A methionine sits amid a patch of small and oily side chains on Ccel_2994, a UPF0178 protein from Ruminiclostridium cellulolyticum. That mostly helical patch, bordered by charged residues, is the target site for a 64-residue minibinder. Every structure and every effect on binding described here is computed, not measured.

Target sequence: MQILVDADACPVKDIITKNAKKYGIPVIMIIDTSHELNDGYSTVITVDKARDSVDIKLINMVQRGDIVVTQDYGVAAMGLGKGAKVLNQNGLIYSDANIDRLLFERHLGQKIRRAGGRTGTIRKRSKENDEAFEKALLLFIKPESEGPRDLKI

Starting binder: SNEWRQLVRESIAALGEKVETGGNLSERSKRRIRSIRRRLRRLMRETKEGQVRRFIRLFLPHLQ

Predicted starting complex, target first:
Amino acid sequence: MQILVDADACPVKDIITKNAKKYGIPVIMIIDTSHELNDGYSTVITVDKARDSVDIKLINMVQRGDIVVTQDYGVAAMGLGKGAKVLNQNGLIYSDANIDRLLFERHLGQKIRRAGGRTGTIRKRSKENDEAFEKALLLFIKPESEGPRDLKI
Amino acid sequence: SNEWRQLVRESIAALGEKVETGGNLSERSKRRIRSIRRRLRRLMRETKEGQVRRFIRLFLPHLQ
């Protein structure tokens, strides 16, 4: 199991690294910017925007049981098809029960934005968003749990 | 509509089957995938929406 992250503009990188480190889970951060990303734990893969995309690189690395963090619904759909667990930065868990609706609503939202000019929207990230993301991530990392009182090998 | 949402669900399920079998698909599954691919290509011609087109561009290569 590894965590694959579309890390450009991802506001939860520290939450990912903290929890992955605690449970010994590899993290792969994929970026297409020249920003230096060095948290001392994650593997960072930088793609050349002119030749490749974060989406394609991430998708090609997905294996069954991996965790995918993405805002892109197409990438999320591909991850689900490959047997990954997929969530966004706000703690939304993608599933076969919601991905078709989310893609359809995104399609409608793009039409509205083009007609209404919704550029430069200021989003206020709250403590609730961070907490929801961490809770959902931990659900995937540690699908609870056996309180292991007298468990032995 | 419901047909678009169903096509999304079918595409995801077909990818999952292809991955699980390592591409060793029954003739019935191959026919289903060919049908899905035709419907995806038709939708690509009928839509200008970027997210729909991105979904199709990601899925078509992985379904064949």

The binder's first helix runs past target Phe104, Asp100 and Leu80, while its third covers target Gly74, Ala77 and that methionine, Met78. Each design mutates the reference, meaning the best binder so far, and its mutations carry forward only if it becomes the new reference.

Does His62Phe make a better or a worse binder?

Result: Neither; predicted binding stays comparable. In the binder's third helix, His62 rests against target Ile59 and Met78. Phenylalanine keeps both and adds target Asn60, suggesting that either flat ring suits this spot. The reference keeps its histidine.

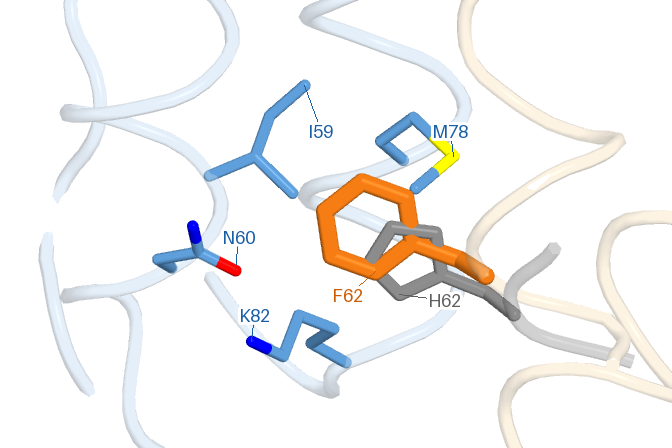
His62Phe beside target Ile59, Asn60 and Met78, with the old side chain gray, the new one orange and target residues blue. Here and below, any dashes link polar atoms that lie close in one sampled model; the text goes by what most predictions agree on, which may be fewer bonds.

Does Trp4Phe/Gly16Arg make the binder stick better?

Result: Yes, it improves predicted binding and becomes the reference. Both mutations lie in the first helix. The smaller ring at position 4 keeps target Leu103 but loses Phe104. Binder Arg16 retains glycine's backbone hydrogen bond with target Gly81, adding a hydrogen bond to the target's Leu80 backbone and a salt bridge to its Asp96. Those polar links are a plausible explanation, though neither mutation is tested alone.

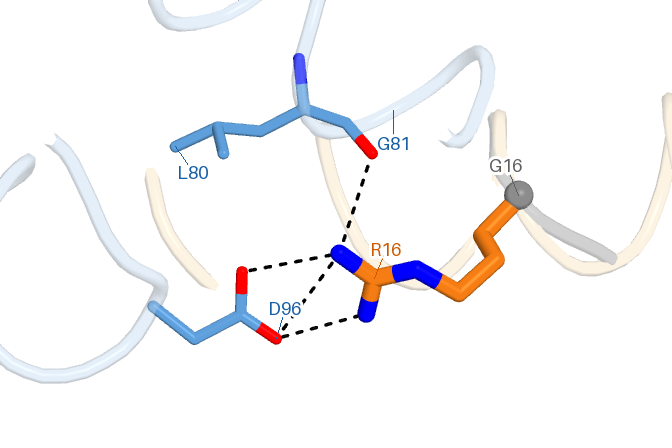
Gly16Arg with target Leu80, Gly81 and Asp96.

Say we build in Arg5Leu/Gln51Leu. Gain, loss or no real change?

Result: A large predicted loss. Binder Arg5 lies across target Asp100, Arg101 and Phe104, pairing its charge with the aspartate; leucine reaches only Phe104. In the third helix, position 51 trades target Arg106, His107 and Gln110 for Leu103. Putting oily side chains in these polar surroundings may be the problem, but the blame cannot be divided between them.

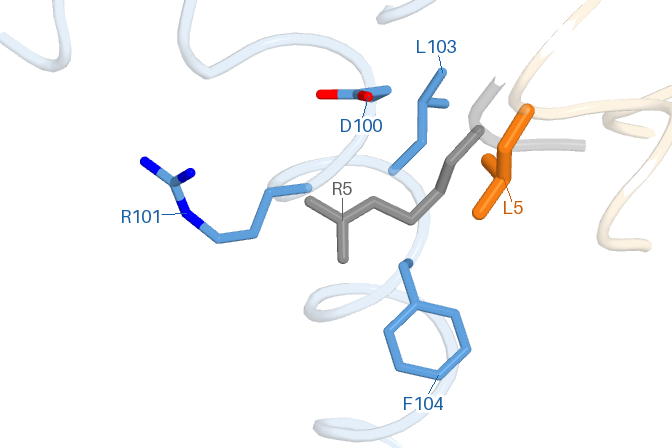
Arg5Leu with target Asp100, Arg101, Leu103 and Phe104.

Does Lys48Glu reduce binding?

Result: No, modelled binding holds. The lysine, in a binder loop, has no lasting partner, while glutamate forms a salt bridge with target Arg114. Meanwhile binder Glu49 slips off target His107 and Lys111, perhaps cancelling the benefit. The reference is unchanged.

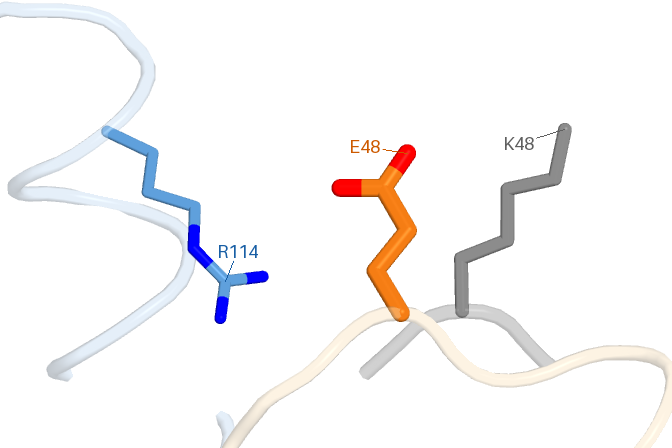
Lys48Glu with target Arg114.

Is the binder better or worse with Glu49Trp/Gln51His?

Result: Neither; the prediction is about the same. Tryptophan in the loop keeps target His107 but gives up Lys111 and the salt bridge to Arg114. Binder His51 stays against target Arg106 and His107, and hydrogen bonds to the latter's backbone and to Gln110. The gains and losses may simply balance.

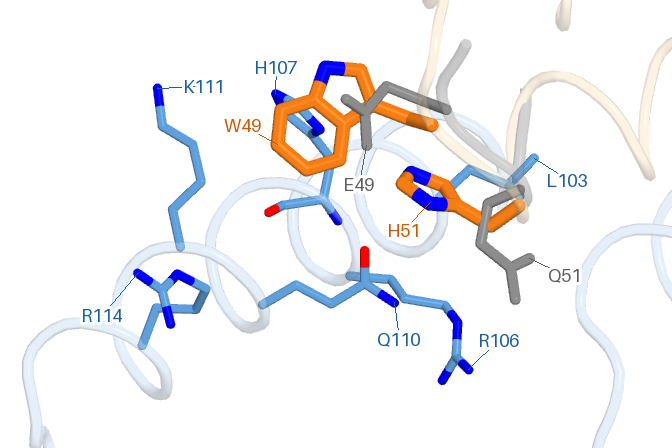
Glu49Trp/Gln51His with target Arg106, His107, Gln110, Lys111 and Arg114.

Does Ile12Ser help the binder hold on?

Result: No, predicted binding is far worse. From the first helix, Ile12 nestles against target Ala77, Leu80 and Ile99. The serine design cannot be placed reliably on the target, so its contacts are unknown. A small polar side chain presumably leaves this hydrophobic patch poorly covered.

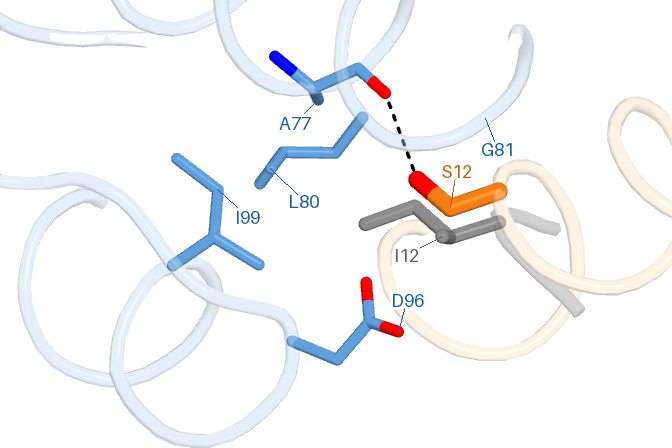
Ile12Ser with target Ala77, Leu80 and Ile99.

Suppose we make Ile12Thr. Gain, loss or little change?

Result: A large computed loss. Threonine branches like isoleucine, but it is shorter and carries a hydroxyl. It keeps target Leu80 while losing Ala77 and Ile99. Taken with serine, this suggests that position 12 needs nonpolar bulk, and that branching alone is not enough.

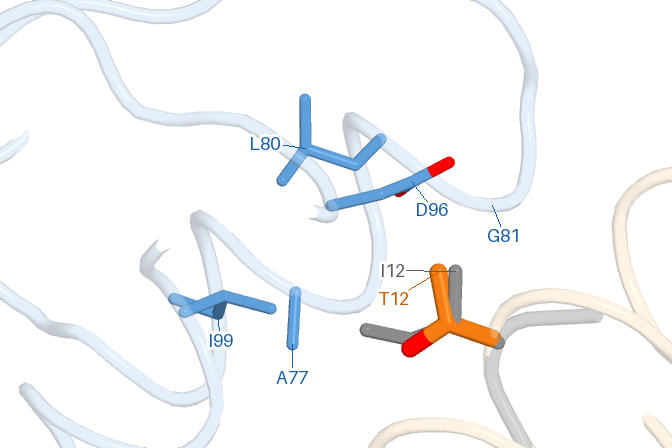
Ile12Thr with target Ala77, Leu80 and Ile99.

Does Glu49Tyr weaken binding?

Result: No, it is expected to hold. Tyrosine leans on target His107 and Lys111 as glutamate does, without the salt bridge to Arg114. That charge pair looks dispensable, although the ring offers no advantage, and Glu49 stays in the binder.

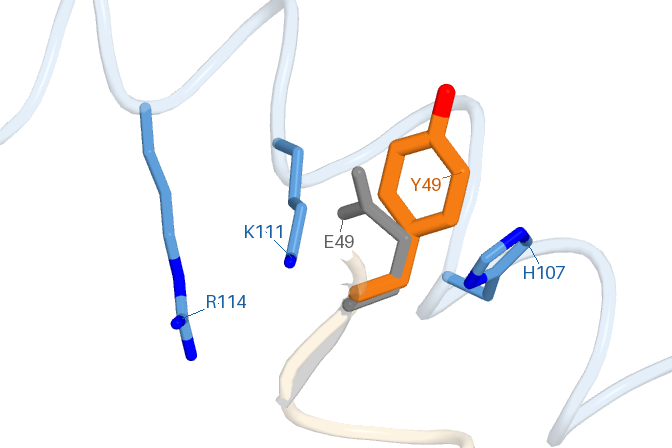
Glu49Tyr with target His107, Lys111 and Arg114.

Does Arg16Tyr/Arg54Asp give a better or a worse binder?

Result: A far worse one, by prediction. No trustworthy pose emerges, leaving only the old contacts to reason from. Tyrosine cannot reproduce binder Arg16's salt bridge with target Asp96. In the third helix, Arg54 pairs with target Asp55 and Asp72, which would probably repel an aspartate. Either mutation, or both, could be responsible.

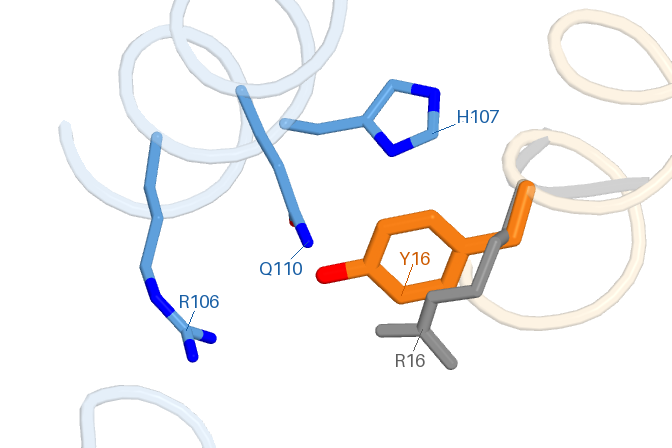
Arg16Tyr, with the old binder laid onto the new pose, near target Arg106, His107 and Gln110.

Does Arg54Asn tighten the binder's grip?

Result: Yes, predicted binding improves, and this is the new reference. Arginine's salt bridges to target Asp55 and Asp72 give way to a hydrogen bond with Asp72, while binder Arg57 takes over the pairing with target Asp55. A compact, neutral hydrogen bond donor may fit this acidic spot better when a neighbor can supply the positive charge.

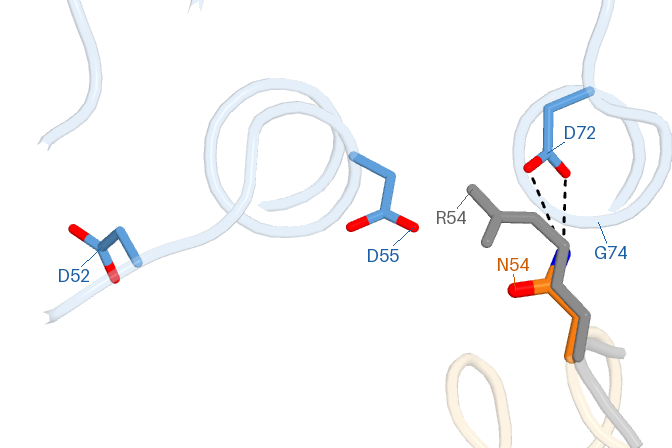
Arg54Asn with target Asp52, Asp55, Asp72 and Gly74.

Say we introduce Phe59Ala/His62Phe. Does binding rise, fall or stay put?

Result: No real change is predicted. In the third helix, alanine at 59 loses target Ala77 but still meets Met78. Binder Phe62 leaves that methionine to lie against target Ile56, Ile59 and Asn60. Binder Phe55 now reaches target Met78, which may help make up for the missing ring.

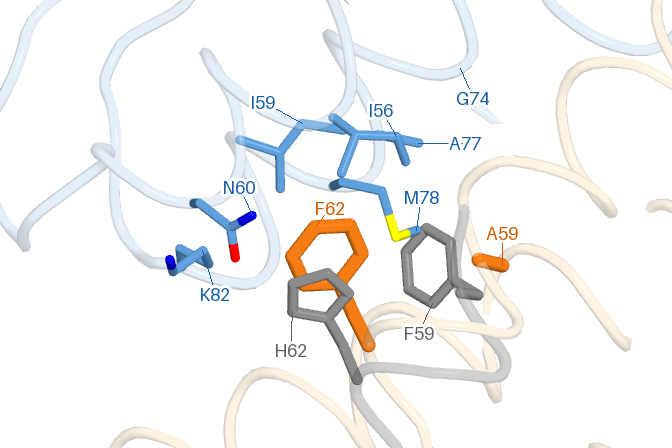
Phe59Ala/His62Phe with target Ile56, Ile59, Asn60, Ala77 and Met78.

Does Lys48Glu/Pro61Lys reduce binding?

Result: No, it increases computed binding, and the pair enters the reference. Position 48 has no lasting contact before or after. Binder Lys61 settles against target Ile56, where proline had no partner, and removing a proline may also steady the third helix. Since Lys48Glu alone was neutral in an earlier reference, Pro61Lys is the likelier contributor.

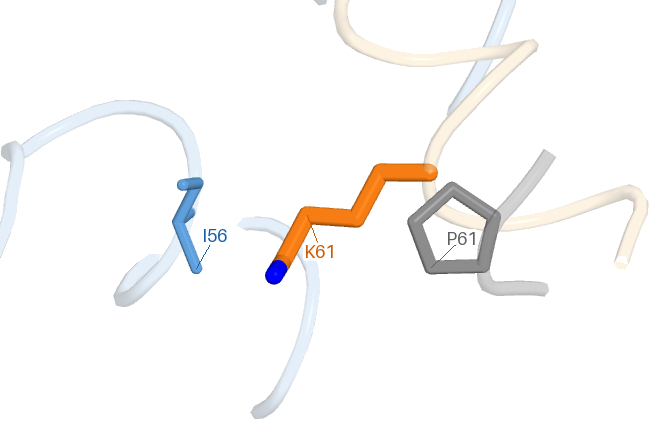
Pro61Lys with target Ile56.

Would Arg5Ile/Arg9His leave us with a better or a worse binder?

Result: Neither; they are predicted to be comparable. Both first-helix arginines lose their salt bridges with target Asp100. However, binder Ile5 still touches target Asp100 and Phe104, and binder His9 hydrogen bonds to the aspartate. Packing plus a polar partner seems sufficient here.

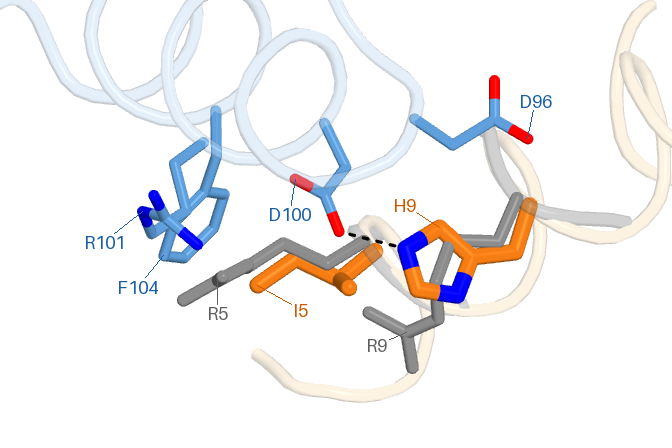
Arg5Ile/Arg9His with target Asp96, Asp100, Arg101 and Phe104.

Does Phe4Leu/Phe59Val make the binder stick better?

Result: No, it makes modelled binding worse. In the current reference, Phe4 spans target Leu103, Phe104 and His107; leucine retains only His107. Binder Val59 loses target Ala77 and merely grazes Met78. Thinner packing on both helices is a possible cause, with neither mutation isolated.

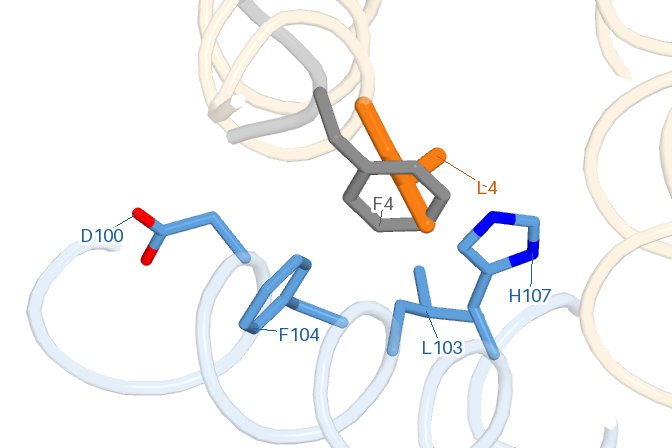
Phe4Leu with target Leu103, Phe104 and His107.

Suppose we put in His62Leu. Gain, loss or no real change?

Result: A predicted loss. Leucine keeps target Met78 but not Ile59, and nearby binder Leu58 comes away from target Ile59 and Gly74. Because phenylalanine was tolerated here, the flat ring probably matters more than histidine's polarity.

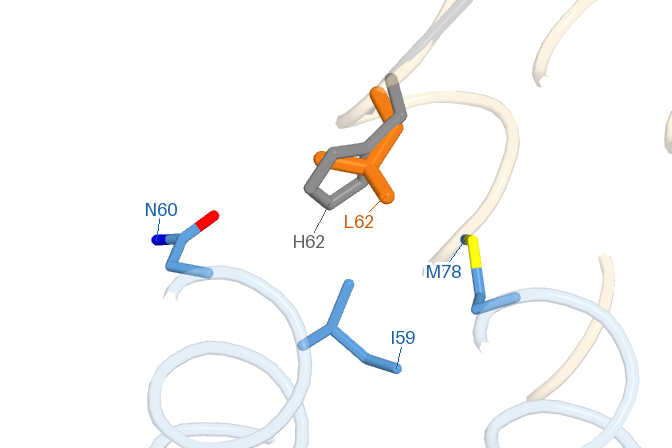
His62Leu with target Ile59, Asn60 and Met78.

Does Leu43Ser/Gln51Glu loosen binding?

Result: No, it holds in the prediction. Leu43, in the binder's second helix, only brushes target His107, so serine has little contact to lose. Binder Glu51 preserves glutamine's hydrogen bond to the target's Tyr73 backbone. It gains a salt bridge with target Arg106 but sits near Asp72, so attraction and repulsion may offset each other.

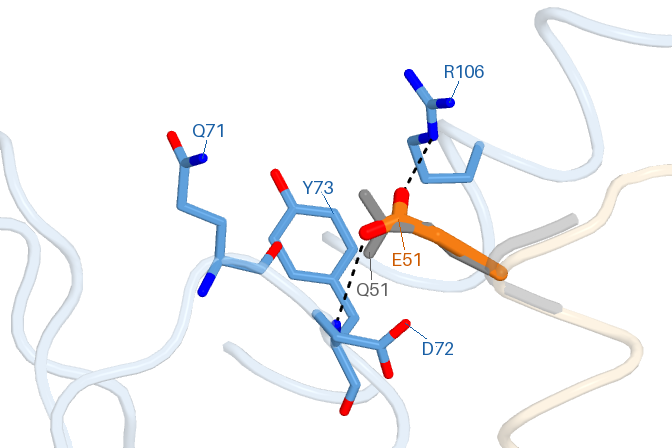
Gln51Glu with target Gln71, Asp72, Tyr73 and Arg106.

Does Glu46Asp turn this into a better or a worse binder?

Result: Neither; computed binding is similar. This second-helix glutamate has no regular target partner, and aspartate only skims target Arg114. Keeping the charge at such a peripheral position would be expected to matter little.

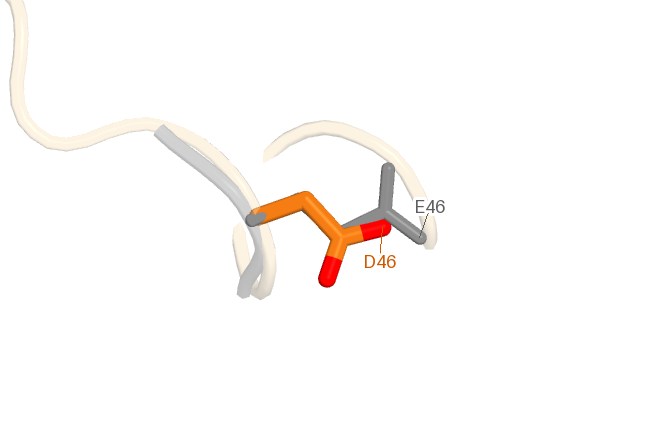
Glu46Asp, with no target residue close enough to be drawn.

Does Phe4Ile/Phe59Ser strengthen binding?

Result: No, predicted binding stays roughly where it was. Binder Ile4 keeps target His107 while losing Leu103 and Phe104, and binder Ser59 leaves target Ala77 and scarcely reaches Met78. These changes closely resemble those of Phe4Leu/Phe59Val, which fared worse. Binder Asn2 does pick up target Phe104, but the contacts do not clearly explain the difference.

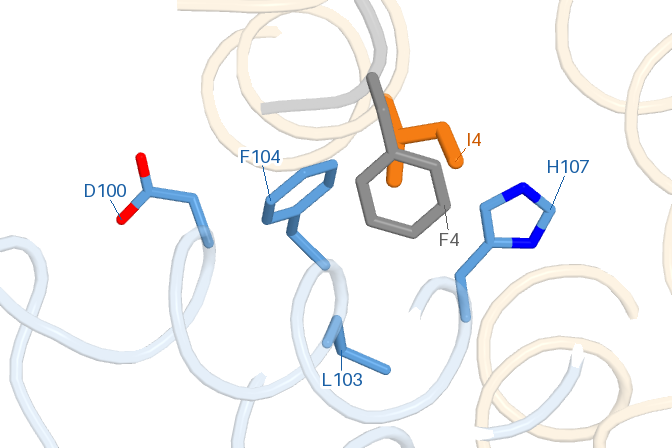
Phe4Ile with target Leu103, Phe104 and His107.

The best design overall carries Trp4Phe/Gly16Arg/Lys48Glu/Arg54Asn/Pro61Lys. It is predicted to bind far better than the starting binder, with a confidently modelled interface.

Final binder: SNEFRQLVRESIAALREKVETGGNLSERSKRRIRSIRRRLRRLMRETEEGQVRNFIRLFLKHLQ

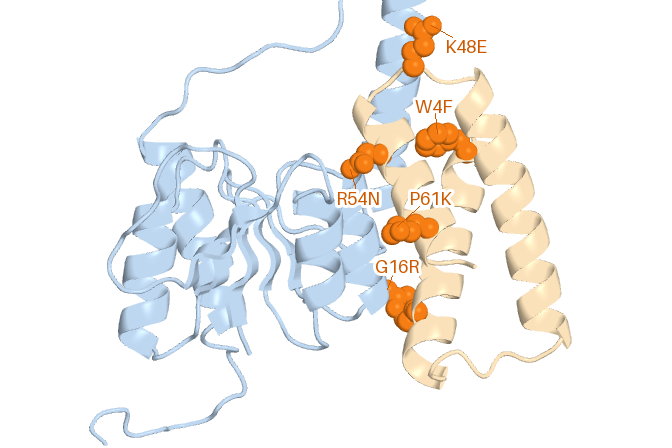
The whole final complex, with the target pale blue, the binder pale orange and side chains that differ from the start as orange spheres.

So what does this target want? The predictions favor a hydrophobic center, with binder Val8, Ile12, Leu15, Phe55 and Leu58 covering the surface around target Ala77, Met78 and Leu103. Of these, only position 12 is tested, and it strongly prefers isoleucine to smaller polar residues. Binder position 62 does best with a ring, histidine or phenylalanine, against target Ile59.

Around that center, the favored binder has Arg16, introduced alongside Phe4, reaching target Asp96; a neutral Asn54 and a positive Arg57 facing target Asp72 and Asp55; and lysine in place of proline at 61. Binder positions 46, 48 and 49 tolerate the mutations tried, and an extra salt bridge does not guarantee a predicted gain.

The predictions argue against serine or threonine at binder position 12 and leucine at 62. With less certainty about which partner is at fault, they also disfavor leucines at both 5 and 51, and tyrosine at 16 combined with an aspartate at 54, next to the target's own acids. Removing the binder's rings at 4 and 59 together is neutral at best, so keeping them is the safer choice.